Student: The target is the Costars domain-containing protein from Rhizoctonia solani: MVNTEKEVELLKKEIKRLGEKPPAGQPGIAVVKFGKLVLDERVNNTFEALNNTLRSAKRKGVLTFQGEMLLQGAHNNVDVVLLQDESNEQ

The starting nanobody, numbered sequentially, is: QVQLAESGGGLVQPGGSLRLSCSASGGDISRAILGWYRQAPGKQRELVASIIKIRRIVTNYADSVKGRFTISRDNVEKRVYLEMNNLKPEDTAVYYCNAFTVDGDYWGQGTQVTVSS

Predicted starting complex, target first:
Amino acid sequence: MVNTEKEVELLKKEIKRLGEKPPAGQPGIAVVKFGKLVLDERVNNTFEALNNTLRSAKRKGVLTFQGEMLLQGAHNNVDVVLLQDESNEQ
Amino acid sequence: QVQLAESGGGLVQPGGSLRLSCSASGGDISRAILGWYRQAPGKQRELVASIIKIRRIVTNYADSVKGRFTISRDNVEKRVYLEMNNLKPEDTAVYYCNAFTVDGDYWGQGTQVTVSS
């Protein structure tokens, strides 16, 4: 069973690594196109179900993207915007 | 810069088959999301099929073409194919090859497919 909170934390790191700072005046910490996440070898090796992790992170307010689900091909150019970088400590 | 060229379009009767080919030059498509899109007159361009291979091959198809169309790729020859079977008048469109890479999002000029009696 994959730990969703651990996967969300890993996803934040990948978005920061692959993404760029948003333009001044735009919200977020980092922005990356969905297609870039799909193309990255480390992302492919880290996440069994990238879409599930993205949807979970969106529900938690950690990141946002337009739509309900991102599909490779159709949504390559959709921005994934990282909104939160700090994690809750347990 | 990746340059894409489509071929294999044409006129075919309903129920017929065509094979589209797309060749790539000027760049590396081995780590690309490759796809076929189509656009009928007065309609928005839509995904037909996409394929990526990083660790394993992953494909996506539009619902309207599932079971009839097959996308494949040949990284050695730098080509992507669309096998189209049981063609219907609704499949009439200009078909575009697409390569989404870390360096850019590249499109071919398109090839016309016409399915008519």

Tutor: Every structure and outcome here is a computed prediction, not a laboratory measurement.

Student: The binder's R31, in CDR1, forms a salt bridge with the target's E41. Does R31F leave affinity intact?

Tutor: No, predicted affinity drops sharply, and the candidate has no reliable binding mode. Phenylalanine probably fails to replace arginine's polar interactions.

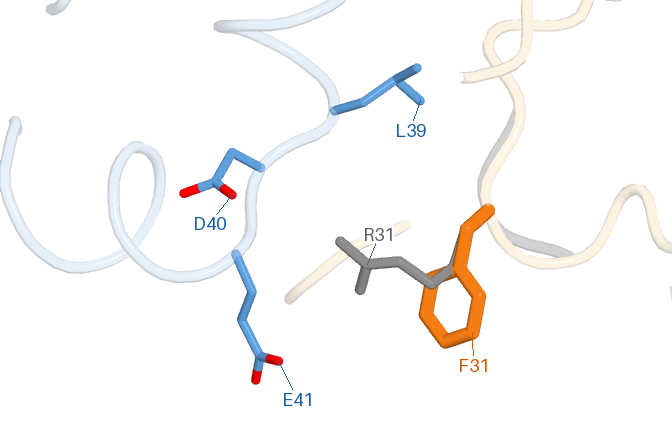
R31F near target L39, D40 and E41, with the old side chain gray, the new one orange and target residues blue. Only one of the repeated predictions is pictured each time, with dashes for its possible hydrogen bonds; only those that persist from model to model count as bonds in the text.

Student: F100, in CDR3, rests against the target's G35, L39 and N76. Say what F100Y does to the interaction.

Tutor: It loosens the modelled interaction. Tyrosine keeps those neighbors, while binder S50 settles against target Q72 and binder R56 pairs with target E48. These contacts don't explain the decline.

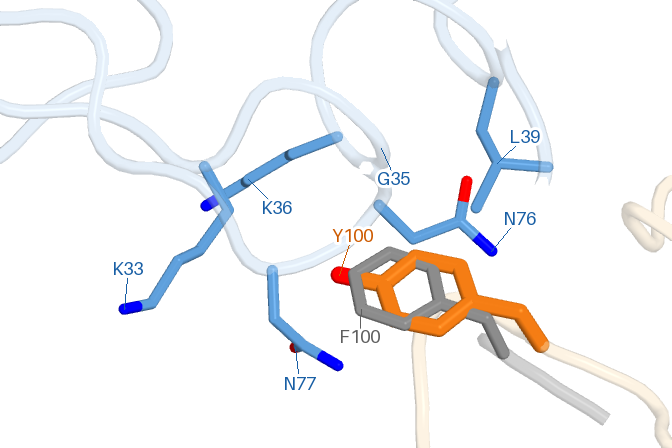
F100Y among target G35, L39 and N76.

Student: N98, in CDR3, only grazes the target's N76. Does N98T weaken the interaction?

Tutor: Yes, greatly in the prediction, leaving no dependable placement. So faint a contact hardly accounts for that; asparagine may support the loop's shape.

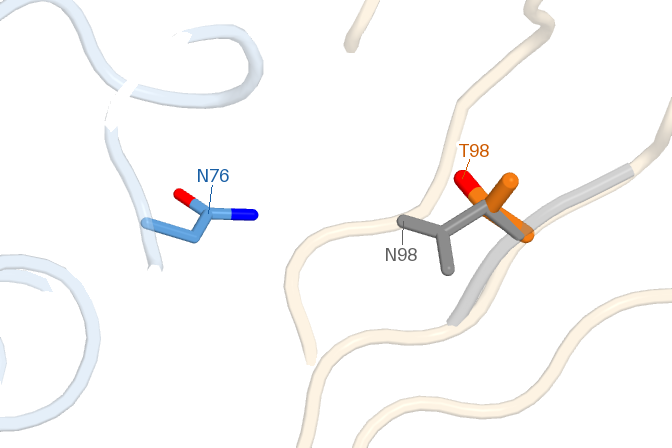
N98T, overlaid on the earlier pose, near target N76.

Student: T101, also in CDR3, brushes the target's L39. Does affinity survive T101D?

Tutor: No, computed affinity falls steeply and the pose becomes uncertain. A negative charge may be costly beside that hydrophobic leucine.

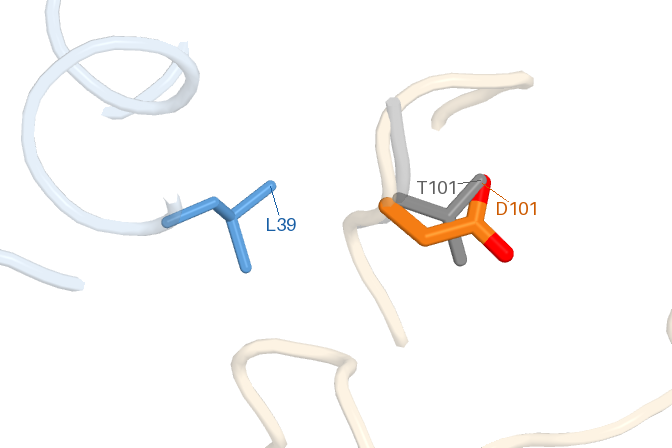
T101D near target L39.

Student: Back at R31 and its bridge to the target's E41, what does R31L do?

Tutor: It greatly loosens the predicted interaction, and no convincing complex emerges. Leucine, like phenylalanine, has no polar tip to offer.

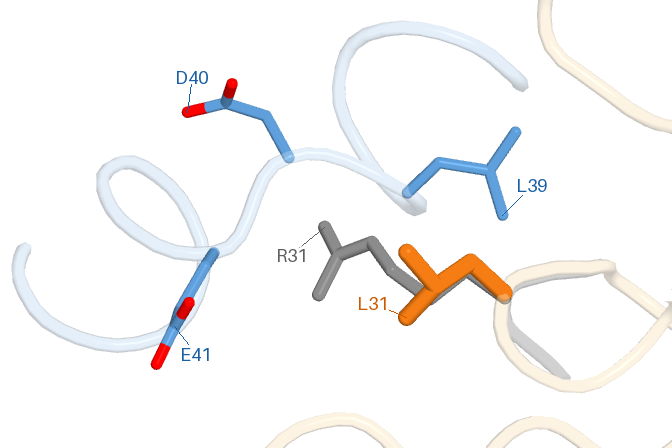
R31L near target L39, D40 and E41.

Student: D105, in CDR3, hydrogen-bonds to the target's N77. Does D105N weaken the interaction?

Tutor: Yes, it is predicted to be far weaker, without a trustworthy pose. Asparagine is similar in size, so aspartate's charge or its stronger hydrogen-bond acceptance probably matters.

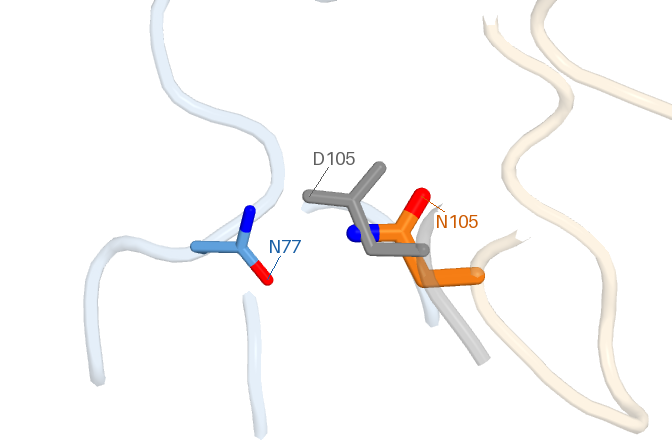
D105N beside target N77.

Student: S50, in CDR2, hydrogen-bonds to both the backbone and side chain of the target's Q72. Does S50E leave affinity intact?

Tutor: No, expected affinity plunges, and the binder finds no clear seat. Glutamate is longer and lacks serine's hydroxyl donor, so it likely fits poorly against this loop.

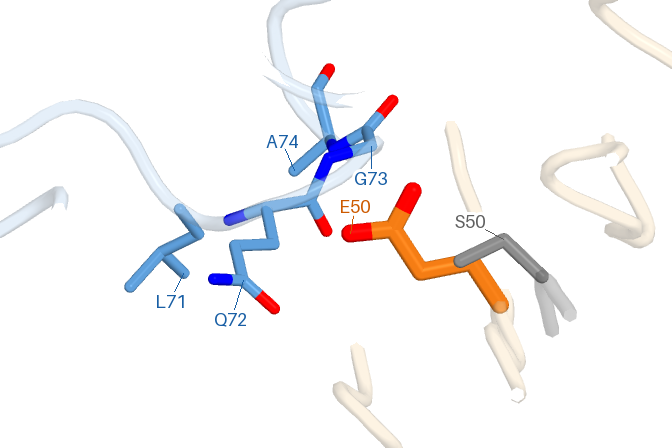
S50E beside target L71, Q72, G73 and A74.

Student: I52, in CDR2, leans on the target's V38. Say what I52P does.

Tutor: It loosens the modelled interaction severely, leaving the arrangement in doubt. Proline removes a backbone hydrogen-bond donor and may distort the strand entering the loop.

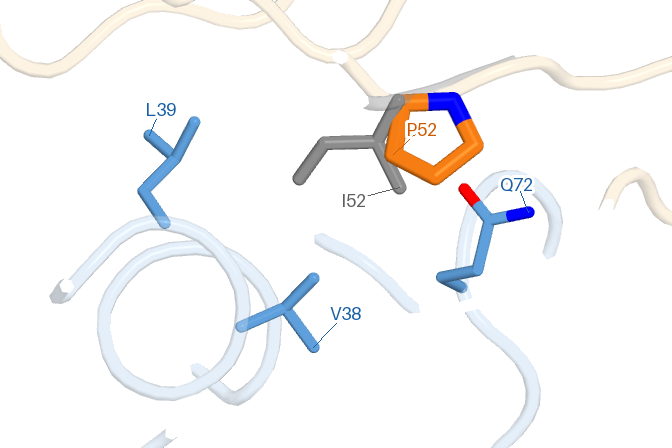
I52P near target V38, L39 and Q72.

Student: R31E reverses the charge that pairs with the target's E41. Does it weaken the interaction?

Tutor: Yes, heavily by prediction, with no credible docking. The new glutamate would plausibly be repelled by the target's D40 and E41.

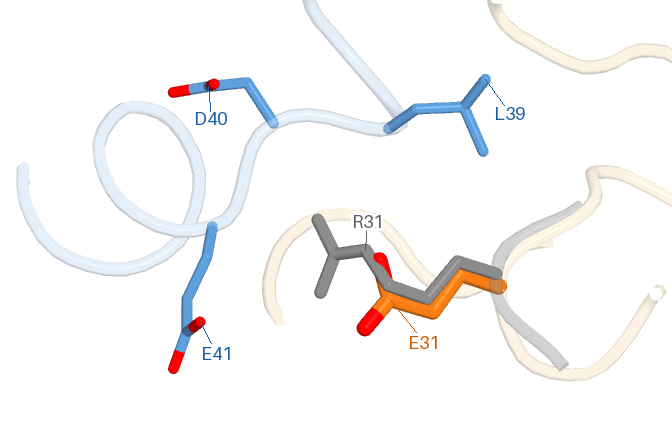
R31E, overlaid on the earlier pose, near target L39, D40 and E41.

Student: I33, in CDR1, nestles among the target's G35, V38, L39 and N76. Is affinity preserved with I33Q?

Tutor: No, predicted affinity drops a long way, and no pose is well supported. A flexible polar amide is probably a poor substitute for compact hydrophobic packing.

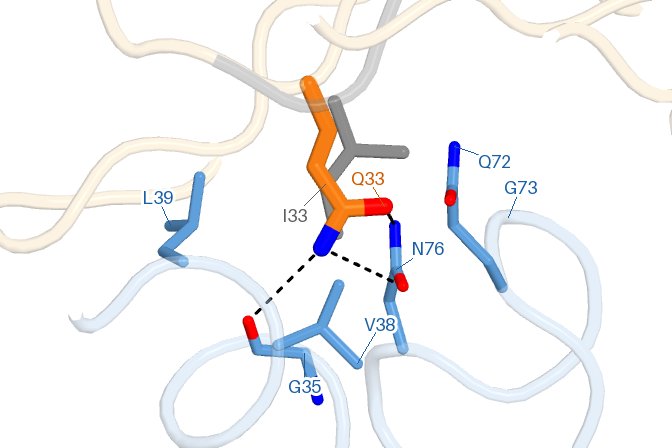
I33Q among target G35, V38, L39 and N76.

Student: Returning to I52, against the target's V38, what does I52V do?

Tutor: It tightens the predicted interaction, making this the best design so far. Valine contacts target Q72 instead, and binder R31 loses its salt bridge to target E41. Trimming a methyl group while keeping the branch near the backbone may let the binder settle more comfortably.

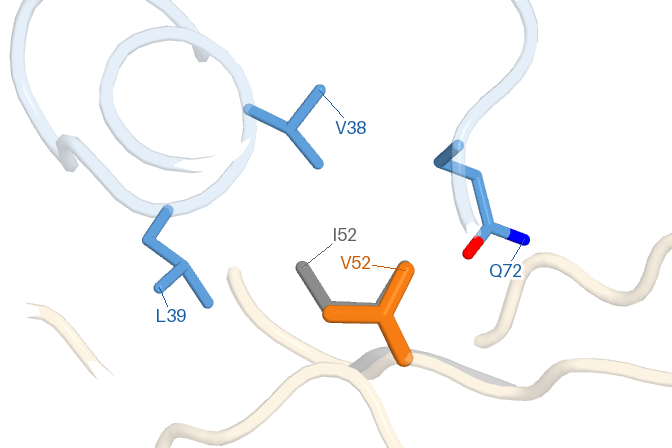
I52V near target V38, L39 and Q72.

Student: With I52V carried forward, consider V102, in CDR3, which touches the target's L39. Does V102I weaken the interaction?

Tutor: No, the computed interaction is essentially unaffected. Isoleucine keeps L39 and also reaches target K36, suggesting spare room but little to gain. Valine stays.

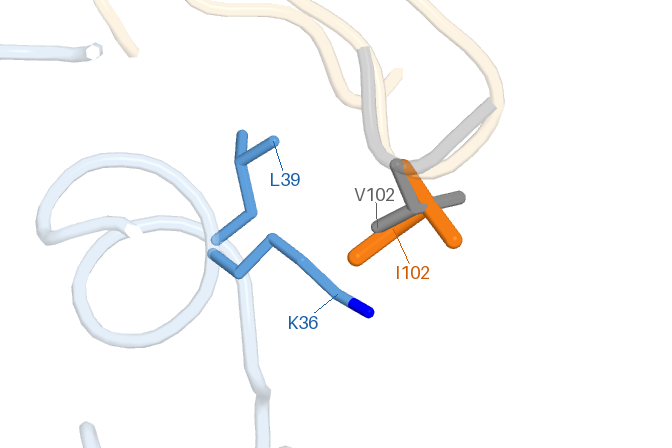
V102I beside target K36 and L39.

Student: I33 now touches the target's Q72 as well as G35, V38, L39 and N76. Does I33F leave affinity intact?

Tutor: No, modelled affinity drops sharply. The ring trades target G35 for G73, and binder R55 gains a hydrogen bond to target N44's backbone. However, binder S50 loses both hydrogen bonds to Q72, and binder V52 loses touch with it. The bulk seems to pry that region apart.

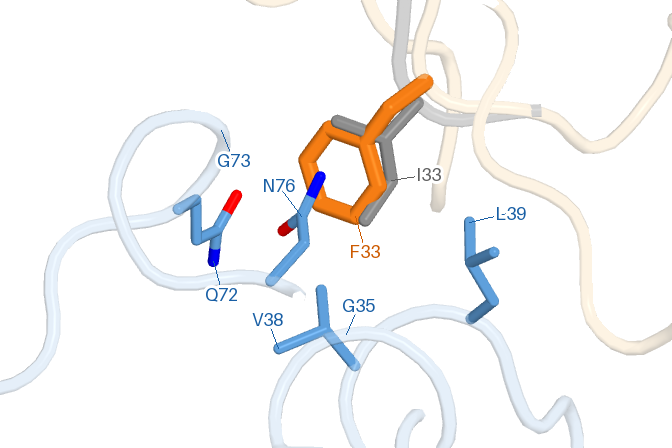
I33F among target G35, V38, L39, Q72, G73 and N76.

Student: F100 now contacts the target's K33, G35, L39, N76 and N77. Say what F100Y does alongside I52V.

Tutor: Nothing notable; the predicted interaction holds. Tyrosine loses K33 and N77 but hydrogen-bonds to N76's backbone, while binder V52, I54 and R55 gain contacts with target V38, E41 and N44, respectively. The hydroxyl's cost apparently depends on its surroundings, and it helps in neither setting. Phenylalanine stays.

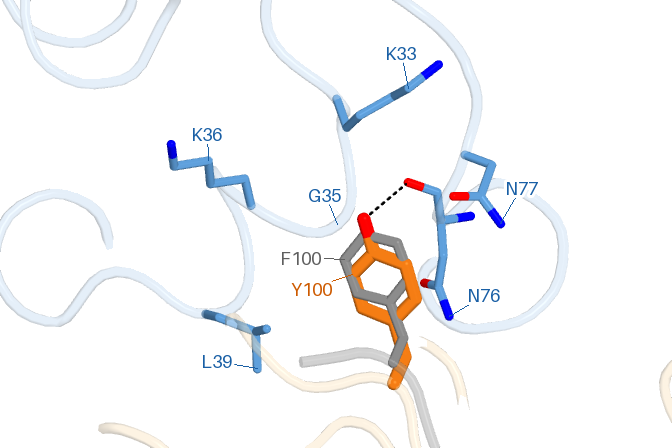
F100Y among target K33, G35, L39, N76 and N77.

Student: In the best design so far, R31 hydrogen-bonds to the backbone of the target's L39. Does R31L weaken the interaction here?

Tutor: Yes, the prediction is plainly weaker, though less drastically than before. Leucine only skims L39. Arginine thus seems useful as a hydrogen-bond donor even without the salt bridge.

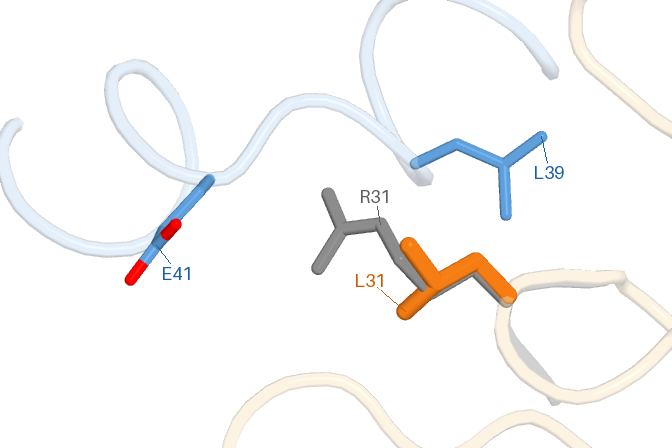
R31L near target L39 and E41.

Student: V58, in CDR2, hydrogen-bonds through its backbone to the target's Q72. Does V58S leave affinity intact?

Tutor: No, predicted affinity actually increases, and by a lot. Serine keeps the backbone bond and adds one from its hydroxyl to Q72, which likely secures that glutamine more firmly. This becomes the best design so far.

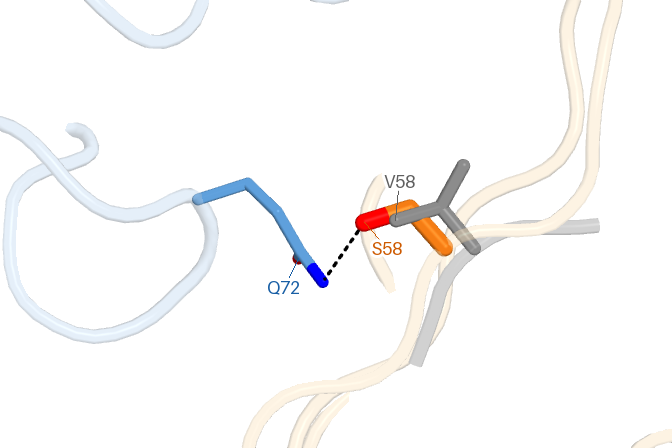
V58S beside target Q72.

Student: With both mutations in place, V52 sits against the target's Q72. What does V52L do?

Tutor: It loosens the computed interaction greatly. Leucine contacts target V38 instead, and binder R31 regains its bridge to target E41, as in the starting design. Leucine's extra length and different branching may push the binder out of its better fit.

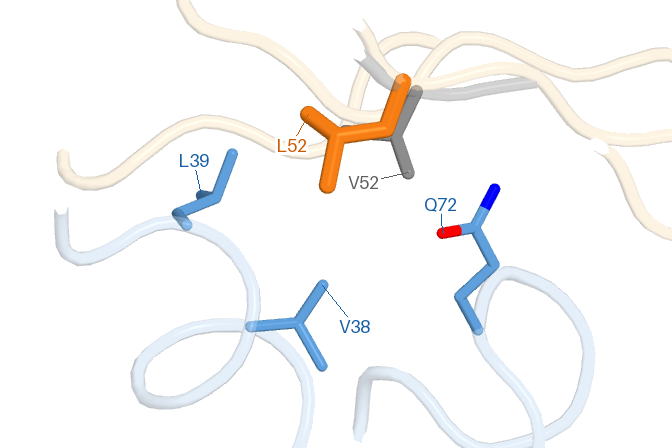
V52L near target V38, L39 and Q72.

Student: Which design is best overall?

Tutor: The one carrying I52V and V58S, predicted with a confident interface to bind far better than the start: QVQLAESGGGLVQPGGSLRLSCSASGGDISRAILGWYRQAPGKQRELVASIVKIRRISTNYADSVKGRFTISRDNVEKRVYLEMNNLKPEDTAVYYCNAFTVDGDYWGQGTQVTVSS

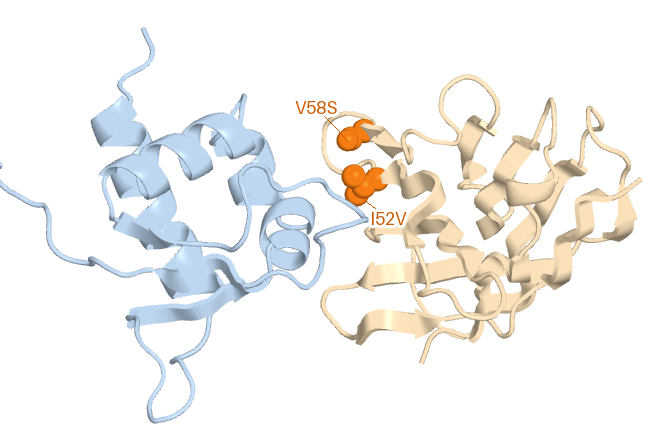
The final complex, with the target pale blue, the binder pale orange and the side chains at mutated positions 52 and 58 as orange spheres.

Student: What does this target want from a binder?

Tutor: The predictions favor small polar side chains around the target's Q72: serines at binder positions 50 and 58, with a compact valine at 52. The binder's framework N60, Y37 and L47 also hold the target loop from Q72 to A74, though no candidate varies them.

On the target's helical patch of G35, V38 and L39, they favor hydrophobic packing: isoleucine at binder position 33, phenylalanine at 100, and valine or isoleucine at 102. At the edges, they favor binder R31 donating a hydrogen bond and binder D105 meeting target N77. Binder N98 and T101 are best kept despite their light contacts.

They disfavor bulk or an amide at 33, proline or leucine at 52, acidic residues at 31, 50 or 101, and hydrophobic replacements for R31. An added salt bridge or extra contact is no guarantee of tighter predicted binding, especially when it comes at the expense of the fit around Q72.